# Substitutions in a nanobody against a Kitasatospora protein

The target is a carboxymuconolactone decarboxylase family protein from Kitasatospora.

Target sequence: MSTPPTAEDRLARGLAEMARITGGHTPHLDAVDGIAPDLARYAAEFAFGDIYARGGLTTPERQLITLGVLAALGDAEPQLAAHVRAAFTVGLTVEQVVEAVMHIVPFAGFPRALNAMTVVERVVAEQREQQGTAPVPPGPGGERATTGS

Starting nanobody, numbered sequentially along the chain: QVQLVESGGGLVQPGGSLRLSCAASGFFFLAYVMNWVRQPPGKGLEWVSGITSVGDETTYADSVEGRFTIIRDNDKKMVYLQMTSLKTEDTAVYYCAREYGVEPSPTIEGLDVEGQGTQVTVSS

Modelled complex:
Amino acid sequence: MSTPPTAEDRLARGLAEMARITGGHTPHLDAVDGIAPDLARYAAEFAFGDIYARGGLTTPERQLITLGVLAALGDAEPQLAAHVRAAFTVGLTVEQVVEAVMHIVPFAGFPRALNAMTVVERVVAEQREQQGTAPVPPGPGGERATTGS
Amino acid sequence: QVQLVESGGGLVQPGGSLRLSCAASGFFFLAYVMNWVRQPPGKGLEWVSGITSVGDETTYADSVEGRFTIIRDNDKKMVYLQMTSLKTEDTAVYYCAREYGVEPSPTIEGLDVEGQGTQVTVSS
């Protein structure tokens, strides 16, 4: 059995995992750093360092679960938007993200799914505008696409 | 809004000491490696020193190693540069800069320089 990481190890691992998964885009953590920096620290060390670092699922698999939970909860739009971006960073496709949100419908209903899908659309539109300067890799299972000039 | 406010510069004679301060706000401070960079008169930015996000490792440019010490206080969101044995070549505007990640990179590439800097002048 492996020894649990020390408190210092947990934070260091959490910050490394957060960098890898979010690419530095954590506006929801930036927003609270002034008044509640420990809440941002707990997110880094516990969510990323303890939970995301567990070996039982891959990071993309964990990200799909995160998307489903945030979409189903509702009223977590900044967190959902950040995690949609993180899904692309860890290699999920737009198609896979849409499917994760679609999957909540039989459990959480259409209002939650429609609201969450609006967030997905907004983030994808933002990615597309950024791609005016650099391409984003297409996902597996690719669509038939012709690139025209 | 991201703010990095440098202070503590001044005029000193060669061999003197100064302690620079940088107050940080508006971002998740723990997620960033913090660096000092400087701009000598008429020259571009050069990297001086960096410190890991949790503060457990430090790095220095060859020209300042052994003379400068970088320190961070994560509770106060402060970064310091303790400078000793100052030389005329250390004359520059000093900036603190954040770097997203866990380990310092000894380059100016990828550094986020936000503040107005603090002037250090070493002259006899």

All structures and binding outcomes here are computed rather than measured.

## Trial 1: F to N at position 28

Our calculations indicate that F to N at position 28 strongly disfavors complex formation. The binder's F28 nestles against the target's helical residues L15, M18, L29, A40, R41 and A44, and makes a backbone hydrogen bond to target D30. With asparagine, no reliable bound arrangement emerges. A small polar amide is probably a poor substitute for a ring on this mostly hydrophobic surface.

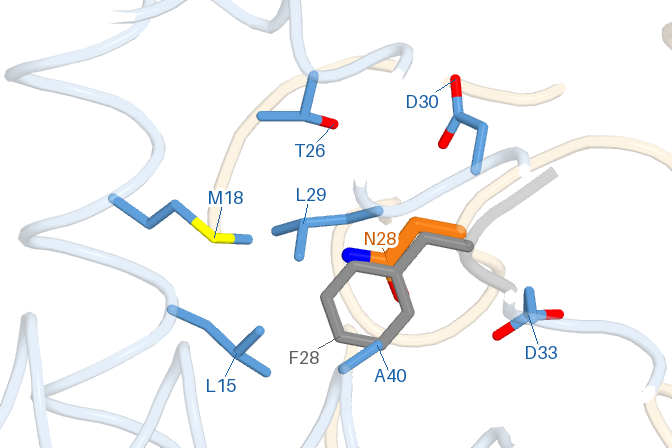
F to N at binder position 28, with the old side chain in gray, the new one in orange and target residues, including L15, M18 and L29, in blue. Each close-up shows one of several predicted models, with close polar atoms joined by dashes; the description keeps to bonds found in a majority of the models.

## Trial 2: P to G at position 106

Predicted affinity following P to G at position 106 turns out about the same. Neither residue keeps in contact with the target, which may be why trading rigid proline for flexible glycine matters little. Binder L30 picks up a contact with target L11, but the substitution is not carried forward.

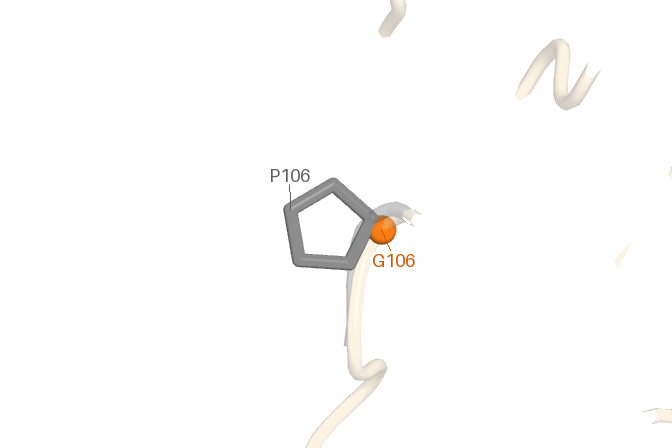
P to G at binder position 106, with no target residue near enough to draw.

## Trial 3: F to L at position 28

With F to L at position 28, the interface is expected to become much weaker. Leucine is hydrophobic, like the ring that lies against target L15, M18 and L29, yet the variant cannot be placed on the target with confidence. Hydrophobicity alone seems insufficient here, and the ring's size and flat shape may matter too.

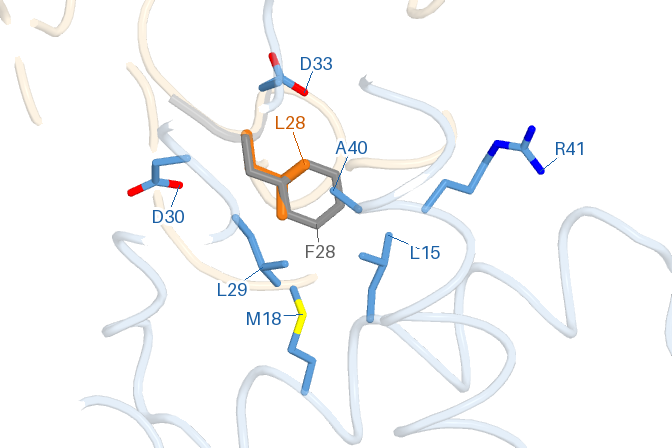
F to L at binder position 28, with target residues including L15, M18, L29 and R41.

## Trial 4: F to V at position 28

The computed outcome of F to V at position 28 is a less stable complex. Valine keeps the backbone hydrogen bond to target D30 and touches L29, D30 and A40, but no longer reaches L15, M18, R41 or A44. Binder L30 gains contacts with target L11 and L15, which apparently cannot make up for the missing ring.

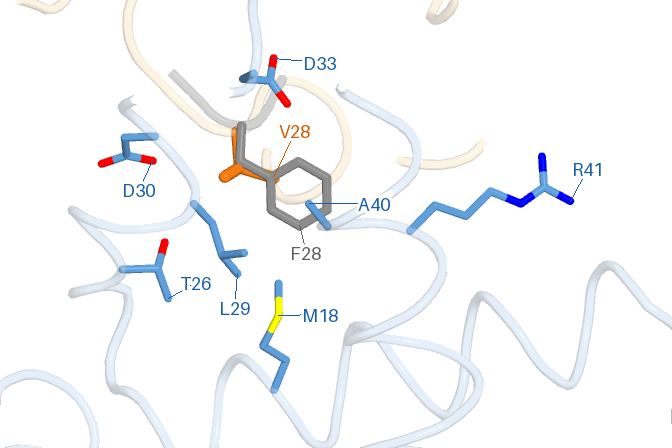
F to V at binder position 28, with target residues including L29, D30 and A40.

## Trial 5: A to V at position 31

The variant with A to V at position 31 is predicted to bind far worse. The binder's alanine only grazes target L15 and M18, and valine leaves the model without a trustworthy placement. Valine branches right beside the backbone, which may be an awkward shape here, though there are no dependable contacts to confirm that.

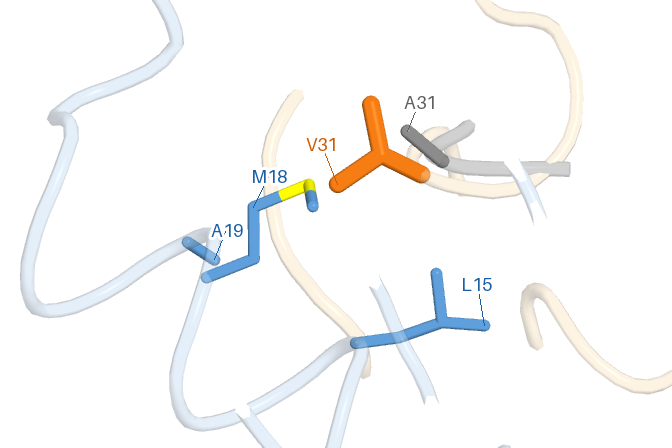
A to V at binder position 31, with target L15, M18 and A19.

## Trial 6: F to R at position 28

Our calculations indicate that F to R at position 28 heavily disfavors the complex, and they yield no convincing bound structure. Arginine is long, but it brings a positive charge to a spot where phenylalanine meets target L15, M18 and L29. Burying that charge, especially beside target R41, is likely to be costly.

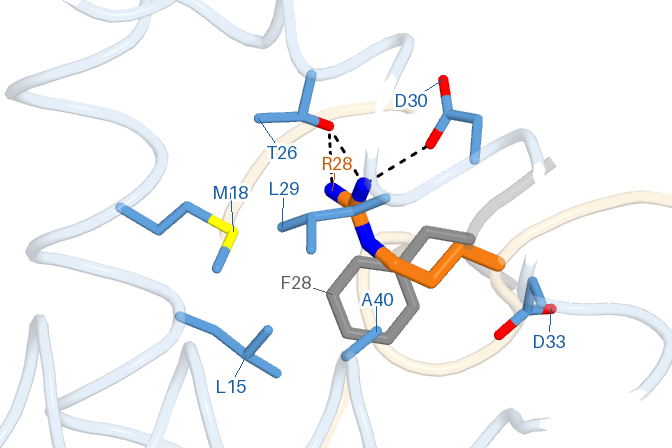
F to R at binder position 28, with target residues including M18, L29, D30 and D33.

## Trial 7: F to V at position 29

Modelled affinity after F to V at position 29 comes out lower. Both binder side chains merely brush target D33, so the contacts do not explain the loss. The phenylalanine may help shape the loop that presents its neighbor F28. The starting sequence is still the best design so far.

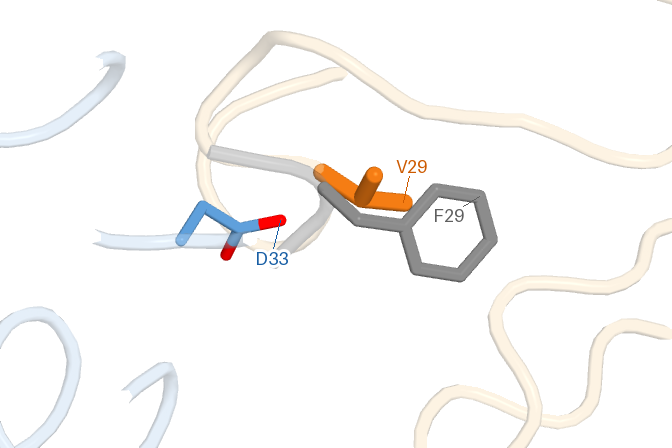
F to V at binder position 29, with target D33.

## Trial 8: P to I at position 104

With P to I at position 104, the interface is predicted to become stronger. Neither residue has a lasting contact with the target, so there is no direct explanation. Removing proline's backbone constraint might let the binder's loop settle more comfortably. This variant becomes the best design so far.

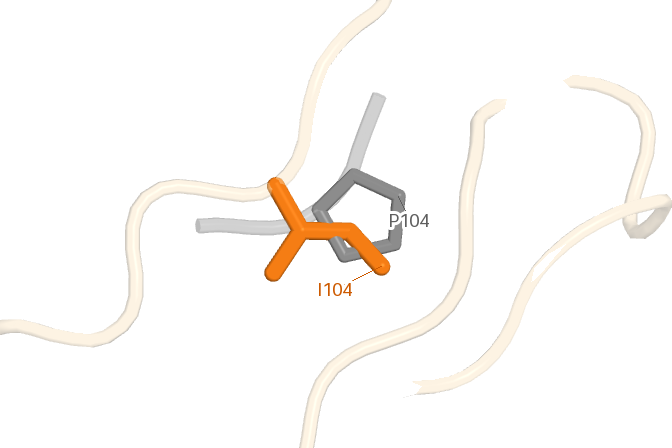
P to I at binder position 104, with no target residue within drawing range.

## Trial 9: F to R at position 28, with I104 present

In the calculations, F to R at position 28 greatly destabilizes the complex in this background too. The best design so far holds F28 against the same target patch, including M18, L29 and A40, while the arginine variant again finds no dependable placement. I104 evidently does not compensate, and F28 stays.

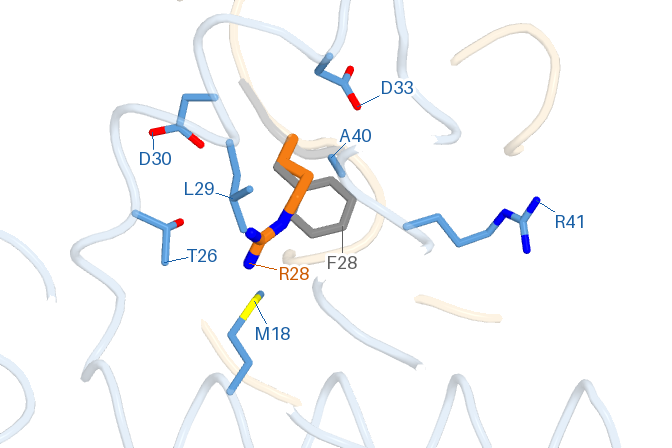
F to R at binder position 28, with the variant laid onto the earlier design's pose near target M18, L29, A40 and R41.

## Trial 10: Y to K at position 100

The variant with Y to K at position 100 is expected to bind worse. In the best design so far, binder Y100 lies against target A19 and the loop glycines G23 and G24, and hydrogen bonds to T22. Lysine retains only the G24 contact. Glycines leave the backbone exposed, and a broad ring probably covers it better than a thin, flexible chain does.

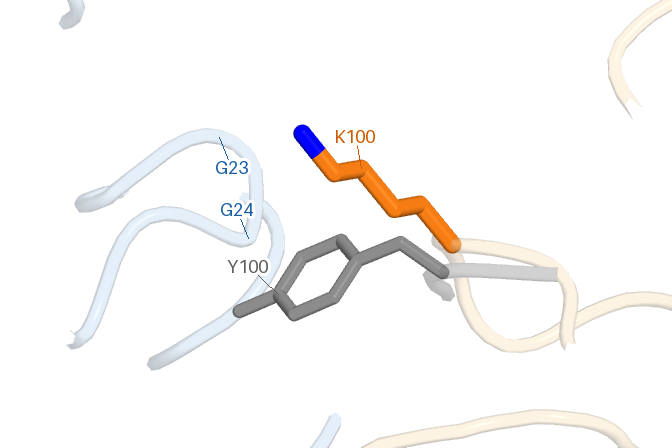
Y to K at binder position 100, with the old binder laid onto the new pose beside target G23 and G24.

## Trial 11: G to D at position 55

Our calculations indicate that G to D at position 55 favors complex formation. Neither glycine nor aspartate touches the target consistently, but the neighboring binder residue V54 gains a contact with target E8. The benefit may be indirect, with a less flexible backbone positioning V54 against the helix. D55 joins I104 in the best design so far.

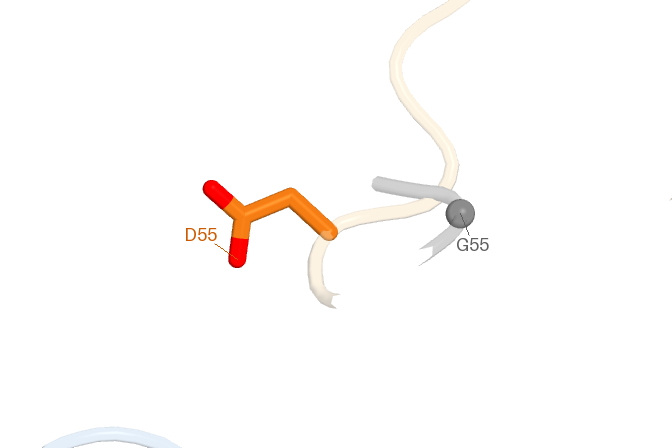
G to D at binder position 55, with the old binder laid onto the new pose and no target residue close enough to show.

## Trial 12: L to V at position 30

Computed affinity following L to V at position 30 turns out lower. Binder L30 rests against target L15 and R41 at this stage, whereas valine only skims L15. Being a carbon shorter, it probably lacks the reach to pack against either, and leucine stays.

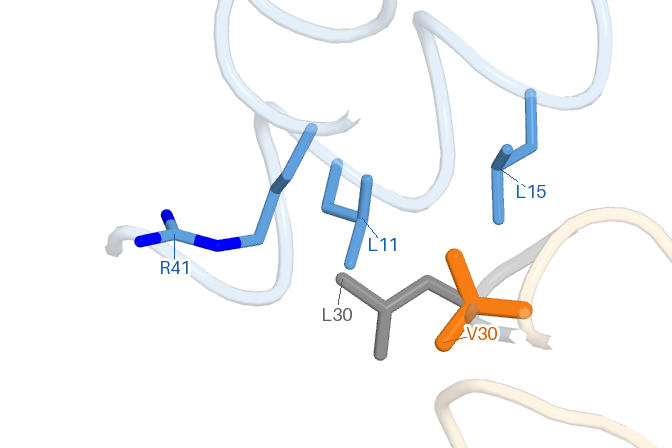
L to V at binder position 30, with target L11, L15 and R41.

## Trial 13: A to F at position 31

With A to F at position 31, the modelled interface becomes stronger. Where alanine hardly reaches target L15 and M18, phenylalanine packs against both and extends to A19, G24 and T26. Binder Y100 also gains a hydrogen bond to the backbone of target G23.

The ring appears to fill space between the target's helix and the adjoining loop, which suggests that valine's problem in trial 5 is shape more than bulk. F31 is carried forward with D55 and I104.

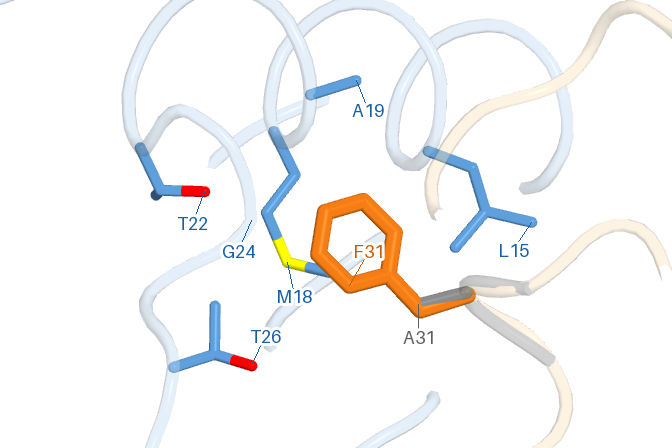
A to F at binder position 31, with target L15, M18, A19, T22, G24 and T26.

## Trial 14: F to L at position 31

The predicted outcome of F to L at position 31 is a far less stable complex. Leucine holds on to target M18 and A19 but loses L15, G24 and T26. Elsewhere, binder L30 gains a contact with target L15, and binder Y100 adds hydrogen bonds to target T22 and the backbone of A19. These additions seem to be worth less than a ring spanning helix and loop, and F31 stays.

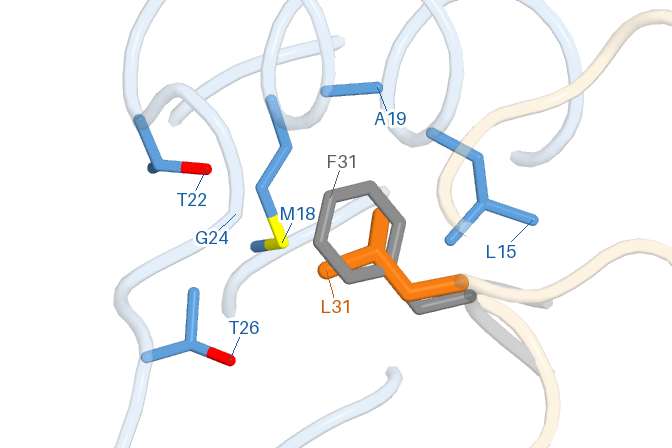
F to L at binder position 31, with target residues including L15, M18, A19 and T26.

## Trial 15: F to V at position 31

The variant with F to V at position 31 is computed to bind much worse. Valine touches target L15 and M18 but falls short of A19, G24 and T26. Binder Y100 trades its hydrogen bond to the target's G23 backbone for one to T22, and binder L30 gains a contact with target L15. As with leucine, the smaller side chain misses the target loop, a likely contributor to the loss.

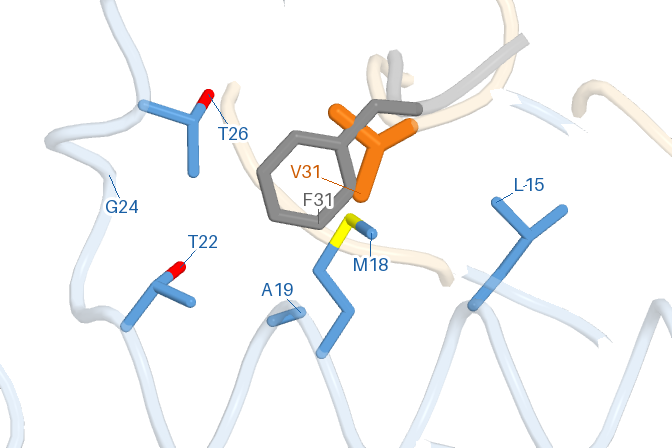
F to V at binder position 31, with target residues including L15, M18, A19 and G24.

## The final design and what the target wants

The best design overall combines A to F at position 31, G to D at position 55 and P to I at position 104. It is predicted to bind far better than the starting nanobody, and its interface is modelled with confidence.

Final sequence: QVQLVESGGGLVQPGGSLRLSCAASGFFFLFYVMNWVRQPPGKGLEWVSGITSVDDETTYADSVEGRFTIIRDNDKKMVYLQMTSLKTEDTAVYYCAREYGVEISPTIEGLDVEGQGTQVTVSS

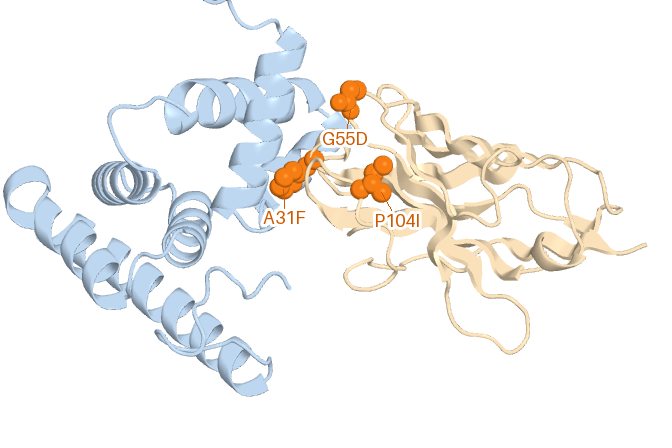
The whole final complex, with the target in pale blue, the binder in pale orange and the side chains that differ from the start as orange spheres.

The predictions favor aromatic rings at binder positions 28, 31 and 100. F28 covers the largely hydrophobic patch around target L15, M18, L29 and A40. F31 stretches from target L15 and M18 to the loop at G24 and T26, while Y100 lies over target A19, G23 and G24 and adds a hydrogen bond.

Around these rings, the models prefer leucine at binder position 30, which reaches target R41, and phenylalanine at 29. They also favor D55 and I104, probably for indirect reasons. Binder V54 meets target E8, L11 and A12, binder V102 meets target L15 and A16, and binder K77 forms a salt bridge with target D33 and a hydrogen bond to its backbone. These contacts suggest small hydrophobic side chains at 54 and 102 and a positive charge at 77, although no trial tests alternatives.

The predictions argue against polar or charged side chains at 28, leucine or valine in place of the rings at 28 and 31, valine at 29 or 30, and lysine at 100.